# Nanobody substitutions against a mouse Ly6/PLAUR domain protein

Target, mouse phospholipase A2 inhibitor and Ly6/PLAUR domain-containing protein: CPLTCEVCKGSGHTCSGKMKTCEDGKDACVVLVSESSTKGRKSVNTFKACMKYKDCYSGFVSTTMTPSDYMVSNAHCCQSDGCNSGSVPPPLNNRTENGLMCPSCIAPFQETCPGTQAARCVGRETHCIYFAGNVQAGIIHTKFATRGCATESACHTKAGAEVPSAFYLYFLRRADCLPAPYPPGRGE

Starting nanobody: EVQLVESGGGVVQPGGSLRLSCAASGFIGYVLAEYWYRQAAGIERELIASIIYDGTTNYADSVKGRFTISRDNSENTMYLQMNSLRAEDTGLYYCVKIYFFIPGRVEVYEVWGQGTLVTVSS

Predicted complex (target, then binder):
Amino acid sequence: CPLTCEVCKGSGHTCSGKMKTCEDGKDACVVLVSESSTKGRKSVNTFKACMKYKDCYSGFVSTTMTPSDYMVSNAHCCQSDGCNSGSVPPPLNNRTENGLMCPSCIAPFQETCPGTQAARCVGRETHCIYFAGNVQAGIIHTKFATRGCATESACHTKAGAEVPSAFYLYFLRRADCLPAPYPPGRGE
Amino acid sequence: EVQLVESGGGVVQPGGSLRLSCAASGFIGYVLAEYWYRQAAGIERELIASIIYDGTTNYADSVKGRFTISRDNSENTMYLQMNSLRAEDTGLYYCVKIYFFIPGRVEVYEVWGQGTLVTVSS
Repeated sequence: CPLTCEVCKGSGHTCSGKMKTCEDGKDACVVLVSESSTKGRKSVNTFKACMKYKDCYSGFVSTTMTPSDYMVSNAHCCQSDGCNSGSVPPPLNNRTENGLMCPSCIAPFQETCPGTQAARCVGRETHCIYFAGNVQAGIIHTKFATRGCATESACHTKAGAEVPSAFYLYFLRRADCLPAPYPPGRGE
Repeated sequence: EVQLVESGGGVVQPGGSLRLSCAASGFIGYVLAEYWYRQAAGIERELIASIIYDGTTNYADSVKGRFTISRDNSENTMYLQMNSLRAEDTGLYYCVKIYFFIPGRVEVYEVWGQGTLVTVSS
């Protein structure tokens, strides 16, 4: 029997929508709340969708590229009809620097990202990520690449992952995730 | 809290020209695409011109050769030059910008202006 999930998107910490039968191969429901900043513009979004269980992570994720460019999220993944109908708690956004650093860059419309800047990791961000892939937005196809700090939970996302969004679908071609080194020049 | 404000609409005789502007106020993100739509009374909203992130433009057949979309990235403003206007060009003209956000995961959102009225009559 095909799985049925609630599907919606919205500003804020909740959304409601219709139940939809999932396409072949999508064997999970997700509900995700994110709190993000882009060039200092903050937003809160929720979405609910069908997705592949192997690509779905339940829990907290945090990523930081600059002090003004970051995202934190909580998600719940489940595999029974309508199981994503509720909400998840808002993610805790701890911006306290933890002493770790990663190469950093944001490269819209490009396949690669040189990482010539450094991100100062915050909270539980103990890993460095390098994500790159394709975005399909209607008839528009483009690329992105980004590097920065992330929680270890971000390493669940692998190359080949298909990530749904409200209007858009994107595909990761690169999903490197490695423990962050201590900054050079620290004694002891 | 990004707002788009269209300007340049008005009343013009057939054969005349108008230049519409679309200015964004507030925080400006990474722009994926920019569009002009129009809506005449009793008709569905029609996409008439687009310019995407790499500068590629596209036009509806009904306006091709008469309308030109352009932008000034230094002023974060998009334009629609409308020449050889006809009565059937009368309608409410909307600008749309598609913004692109990428820390950690990609998100995209679209912003619509409130529209500017163009009336072509003698």

The site lies mostly on target strands. CDR1 and CDR2 sit near target T38, P108, F109 and I140, while CDR3 reaches target M71, F144 and Y170. Numbering runs sequentially along each chain, and residues belong to the binder unless marked as the target's.

All structures and effects here are predicted, and binding has not been measured. Each variant is built on and compared with the parent sequence, the best design so far.

## The loops around target P108 and T142

Variant 1 is Y53I+R105I+V108Y. Y53 contacts target F109 and hydrogen-bonds to target H141 and T142, R105 meets target F47 and M71, and V108 touches target Y168. Predicted affinity is far lower. The nanobody has no reliable placement; lost hydrogen bonds or added bulk at 108 could be responsible.

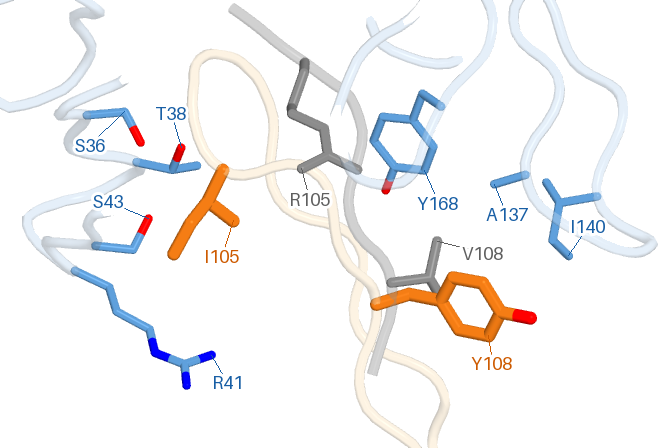
R105I and V108Y near target T38, R41 and Y168, with the old binder overlaid on the new pose (old side chains gray, new orange, target blue). Only one of the repeated predictions is pictured each time, with dashes for its possible hydrogen bonds; the description keeps to bonds found in a majority of the models.

Variant 2 is F27D+Y30V+V31F+L32F. F27 touches target T38 and R41, Y30 spans target T38, K39, I106 and P108, V31 grazes target F109, and L32 meets target I140 and T142. The modelled interaction gets much weaker. The pose is uncertain, perhaps because two contacting rings disappear together.

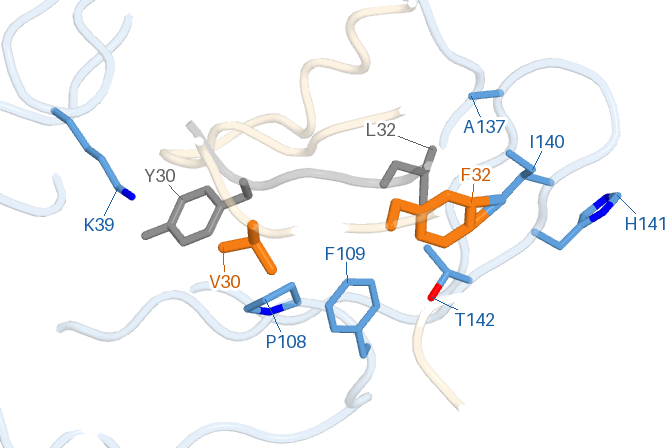
L32F and Y30V near target P108, F109 and I140.

Variant 3, Y53N+P103L+V106L, alters Y53 beside target T142, P103 against target D69 and Y70, and V106 against target V135, F144 and Y170. It is expected to reduce affinity sharply. Without a dependable structure, the cause stays open.

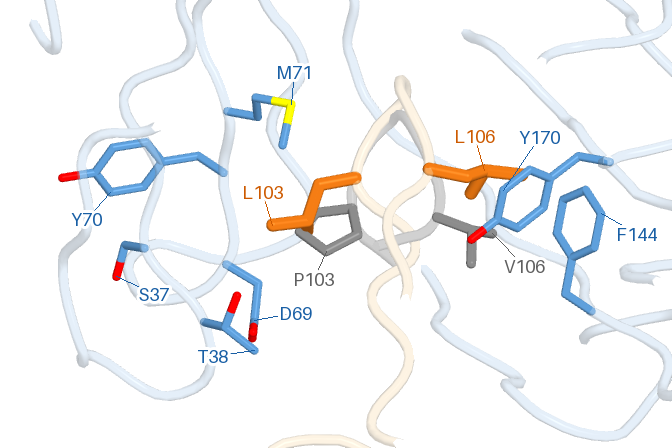
P103L and V106L near target Y70, F144 and Y170.

Variant 4 is Y30Q+F100Y+I102L, replacing three residues that all touch target P108. Predicted affinity is much lower. New contacts cannot be trusted, but added polarity and altered shape may suit this nonpolar patch poorly.

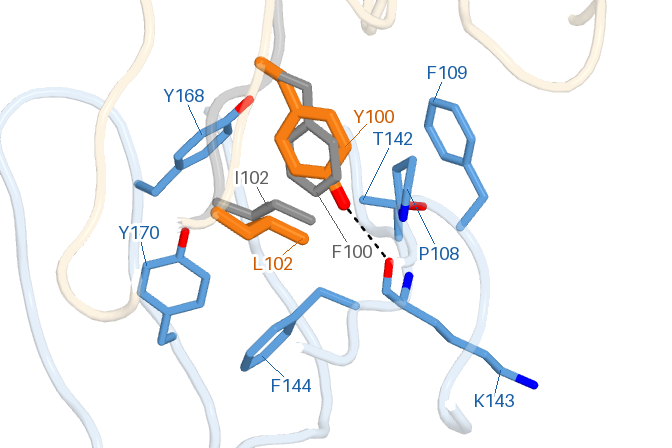
F100Y and I102L near target P108, F109 and F144.

## CDR1 and CDR3 beside target T38

Variant 5 is F27D+L32M+R105Y. F27 rests against target T38 and R41, L32 against target I140 and T142, and R105 against target F47 and M71. The combination is expected to hurt. D27 makes no lasting contact, M32 adds target V135 and A137, and Y105 reaches target F131 and T157. Losing the F27 ring may outweigh these gains.

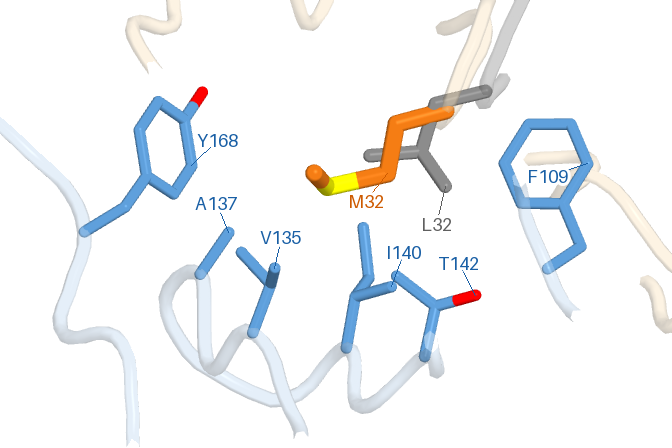
L32M among target V135, A137, I140 and T142.

Variant 6, F27E+Y30W+V106F, changes both CDR1 rings beside target T38, along with V106, whose backbone hydrogen-bonds to target Y170. The modelled interaction gets weaker. The binder shifts, E27 disengages, W30 reaches target F109, and the F106 backbone bonds to target S165 instead. Possibly an acid cannot replace the packing of F27, or the larger rings displace the loops.

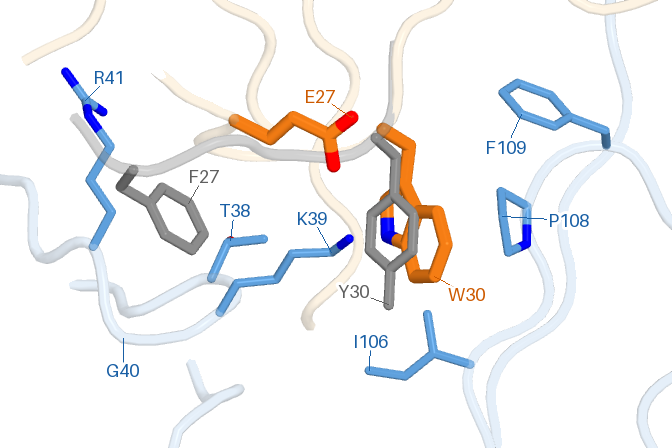
Y30W and F27E near target T38, R41 and P108.

Variant 7 is G29W+P103H+E107L. G29 skims target K39, P103 contacts target D69 and Y70, and E107 touches target M71 and hydrogen-bonds to target S34. Predicted affinity is far higher, and this becomes the parent sequence.

W29 lies against target T38 and K39. H103 adds packing with target S36 and M71, hydrogen-bonds to target S37 and T38, and bonds through its backbone to target T63. L107 keeps the contact with target M71. Replacing proline frees a backbone NH, and leucine avoids placing a charge beside methionine. Either may contribute, but neither is isolated.

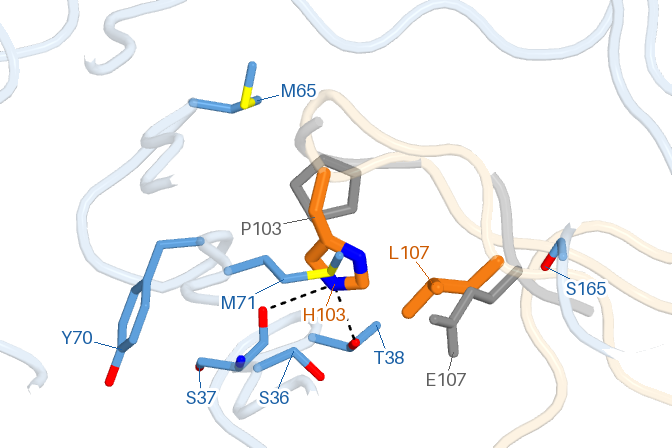
P103H and E107L near target S37, T38 and M71.

## The target I140 patch and the CDR3 contacts

Variant 8, Y35L, replaces a ring that only brushes target I140. It is expected to reduce affinity. L35 has no stable contact and CDR1 rearranges, with F27 losing target R41 and Y30 losing target F109. The tyrosine may support the loop's shape.

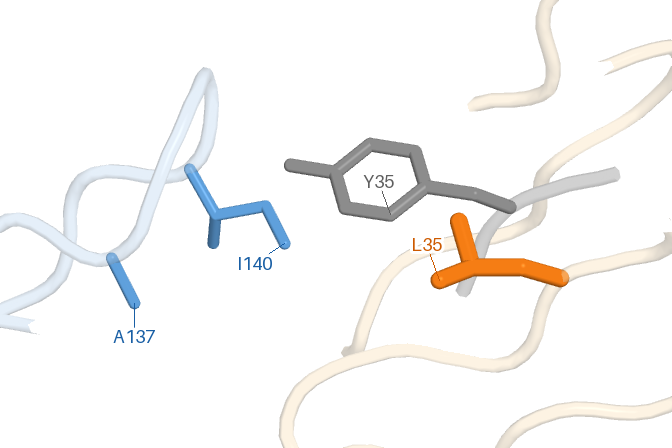
Y35L near target A137 and I140.

Variant 9 is W29G+N58K+F100L+H103L. W29 touches target T38 and K39, N58 has no regular partner, F100 covers target P108, F109, V135 and T142, and H103 bonds to target S37, T38 and T63. Predicted affinity is lower. L100 loses target P108 and T142, and of those hydrogen bonds L103 keeps only the one to target T63. Thinner packing at 100 is one possible cause.

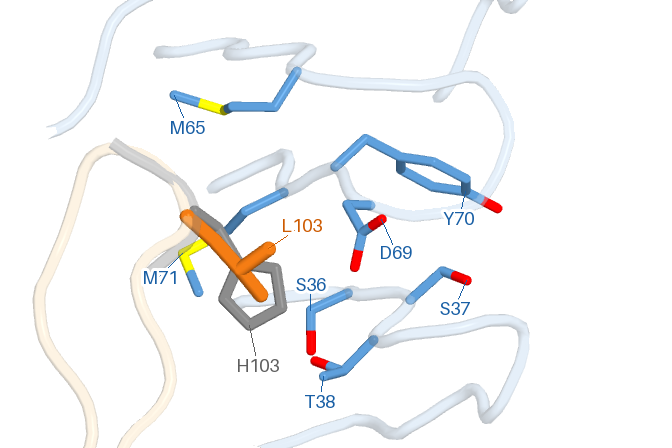
H103L near target S37, D69 and M71.

Variant 10 is I28T+F101L+R105F. I28 lacks a steady partner, F101 touches target T38, and R105 meets target L32 and M71 while bonding to the backbone of target P164. The modelled interaction probably gets weaker. L101 retains target T38, and F105 gains neighbours including target F131 and Y170, which may not make up for the lost hydrogen bond.

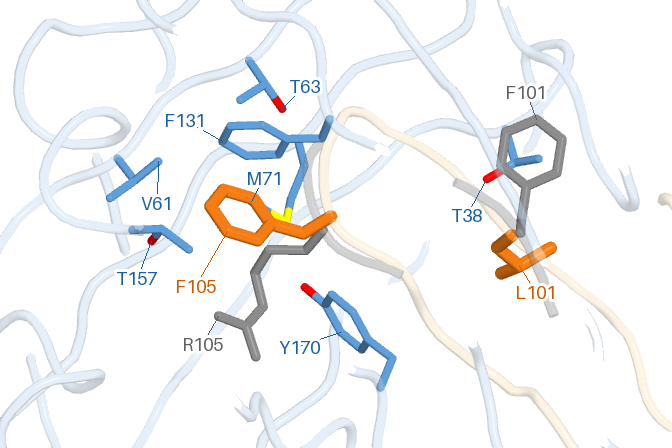
R105F and F101L near target T38, M71 and F131.

Variant 11, F100L+F101R+H103L+L107D, changes F100 at target P108, F101 and H103 at target T38, and L107 at target M71. Predicted affinity is about the same, so the parent sequence stays. Packing shrinks, but R101 hydrogen-bonds to target S36 and S43, and D107 to target S165 and Y168. These polar contacts may compensate, suggesting that 107 need not be hydrophobic.

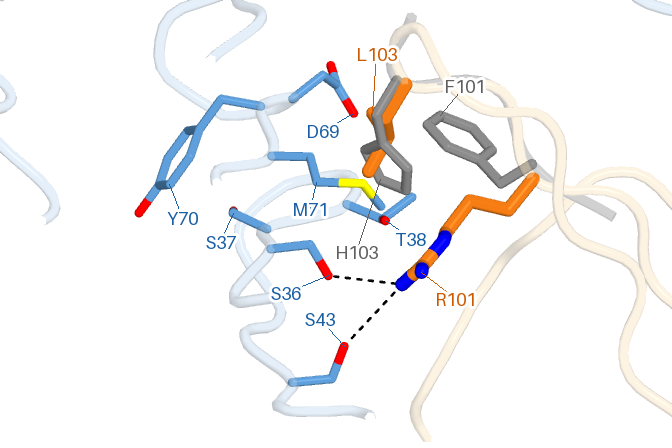
H103L and F101R near target S36, S43 and Y70.

Variant 12 makes the single substitution L32M, where leucine touches target I140 and T142. The modelled interaction is essentially unchanged, and methionine is not kept. It reaches target V135 and A137 as well, but I52 and Y53 lose target I140, possibly cancelling the gain.

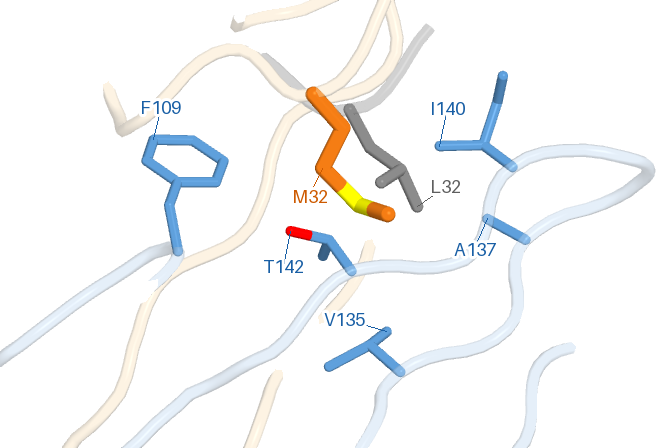
L32M beside target V135, A137 and I140.

Variant 13 is L32H+I102V+V108Y+E110I. L32 contacts target I140 and T142, and I102 sits among target I106, P108, F144 and T146. V108 and E110 both lie against target Y168, with V108 also bonded to target S165. The set is expected to hurt greatly. No reliable complex emerges; crowding at 108 is one candidate among several.

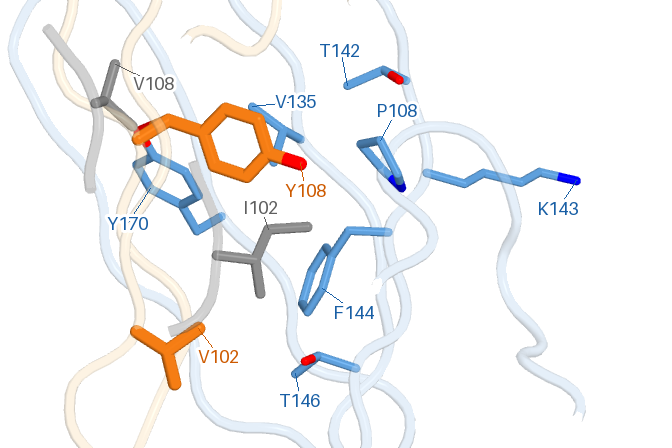
V108Y and I102V near target P108, F144 and Y170.

Variant 14 is A33G+F101R+H103L+Y109F. A33 and Y109 lightly touch target I140 and K9 respectively, F101 meets target T38, and H103 bonds to target S37, T38 and T63. It is expected to enhance affinity slightly and becomes the parent sequence. R101 stays on target T38, F109 meets target N45, and L103 keeps the backbone bond to target T63 while contacting target D69, Y70 and M71. The histidine's side-chain bonds thus appear dispensable, though the gain cannot be assigned to one substitution.

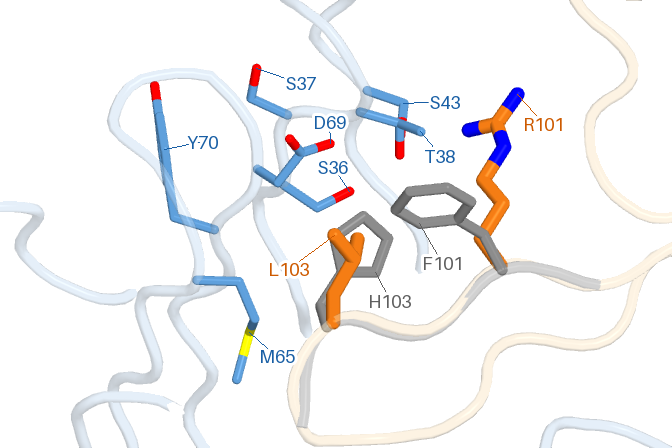
H103L and F101R near target T38, D69 and Y70.

## From target K39 across to target Y168

Variant 15, W29G, removes the ring lying against target T38 and K39. The modelled interaction gets stronger, and the glycine is carried forward. G29 makes no persistent contact and F27 loses target R41, so contacts do not explain the gain. Glycine may allow a more relaxed loop, and tryptophan may have been a passenger in variant 7.

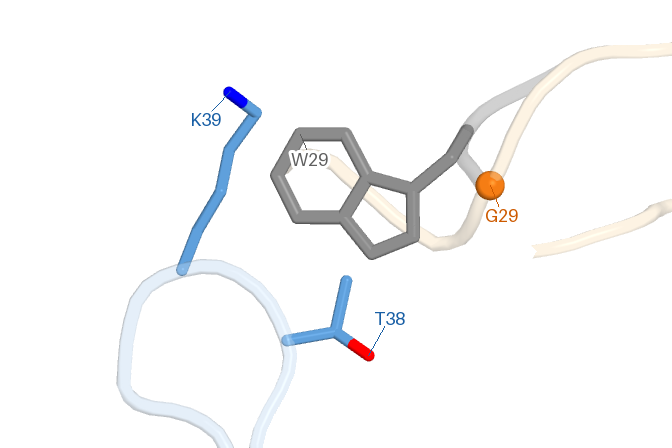
W29G beside target T38 and K39.

Variant 16, Y30L+Y53Q+F100L, replaces three rings that all contact target F109. Predicted affinity is far lower. The binder cannot be placed with confidence, which suggests that the aromatic cluster matters as a group.

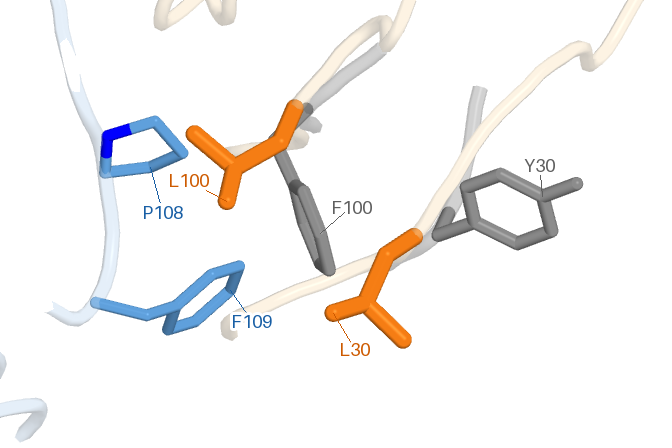
F100L and Y30L near target P108 and F109, with the old binder overlaid on the new pose.

Variant 17 is V108W. The valine fits against target S165 and Y168, its backbone bonding to the serine. This substitution alone is expected to reduce affinity severely. The pose is unreliable, as in both V108Y variants, so there is probably too little room for a large ring.

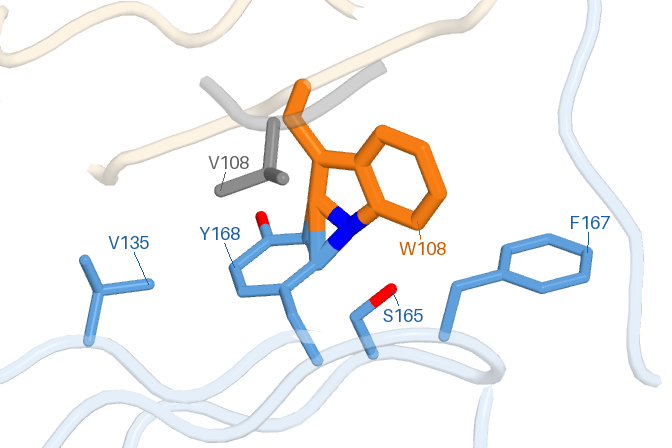
V108W near target S165, F167 and Y168.

Variant 18 is I52T+I98V+F100L+F109Y. I52 contacts target I140, I98 meets target A137 and Y168, F100 covers the target P108 patch, and binder F109 grazes target Y168. The modelled interaction gets weaker. Y109 hydrogen-bonds to target N45, but V98 and L100 keep only marginal contact, so the smaller side chains likely leave gaps.

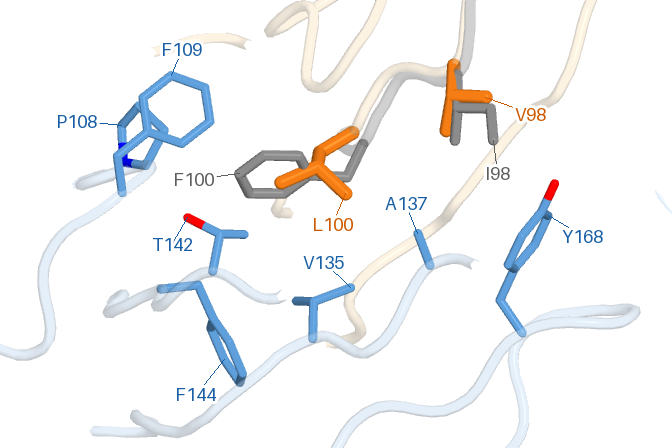
F100L and I98V near target F109, V135, A137 and Y168.

Variant 19, E110Q, neutralizes a residue now in faint contact with target K9 and Y168. Predicted affinity hardly moves, and the parent sequence stays. Q110 is equally peripheral, suggesting that this charge contributes little.

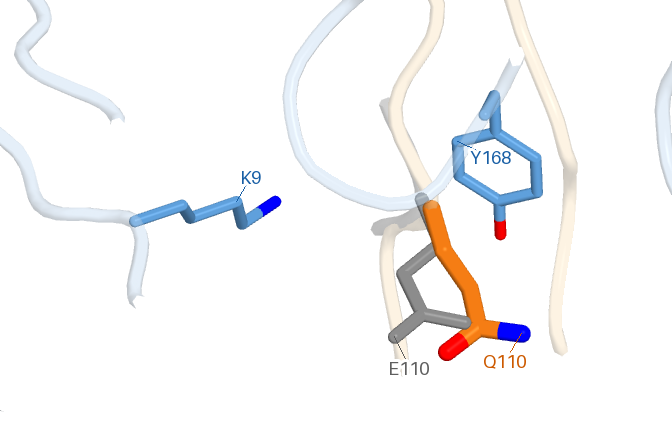
E110Q near target K9 and Y168.

## The whole interface

The best design is variant 15: EVQLVESGGGVVQPGGSLRLSCAASGFIGYVLGEYWYRQAAGIERELIASIIYDGTTNYADSVKGRFTISRDNSENTMYLQMNSLRAEDTGLYYCVKIYFRILGRVLVFEVWGQGTLVTVSS

It differs from the start by A33G+F101R+P103L+E107L+Y109F. Its predicted affinity is far higher, and its interface is modelled with confidence.

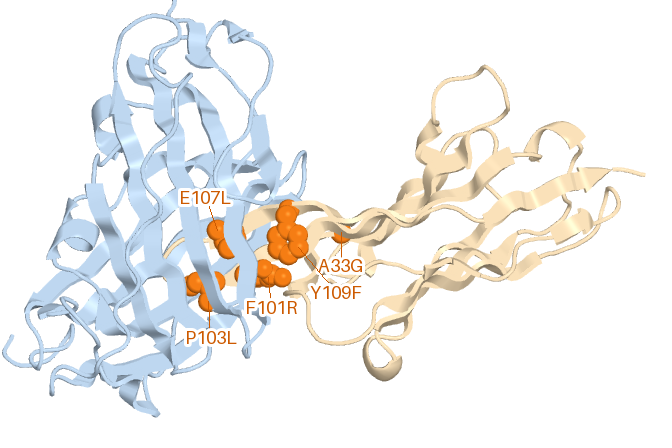
The final complex, with the target pale blue, the binder pale orange and side chains that differ from the start as orange spheres.

The predictions favor aromatic Y30, Y53 and F100 around target P108 and F109, aliphatic I102 and V106 against target F144, and hydrophobic L32 and I52 at target I140. They also favor retaining F27 near target T38, I98 near target Y168 and probably R105 for its hydrogen bond. These preferences rest mostly on combined substitutions, whereas single changes support glycine at 29, tyrosine at 35 and compact valine at 108.

At 103, the models favor a backbone free to bond to target T63, which both histidine and leucine provide. Leucine at 107 suits target M71, although aspartate is tolerated in one combination. The changes predicted to be worth avoiding are large rings at 108, acids at 27, and removing or shrinking several packing side chains at once.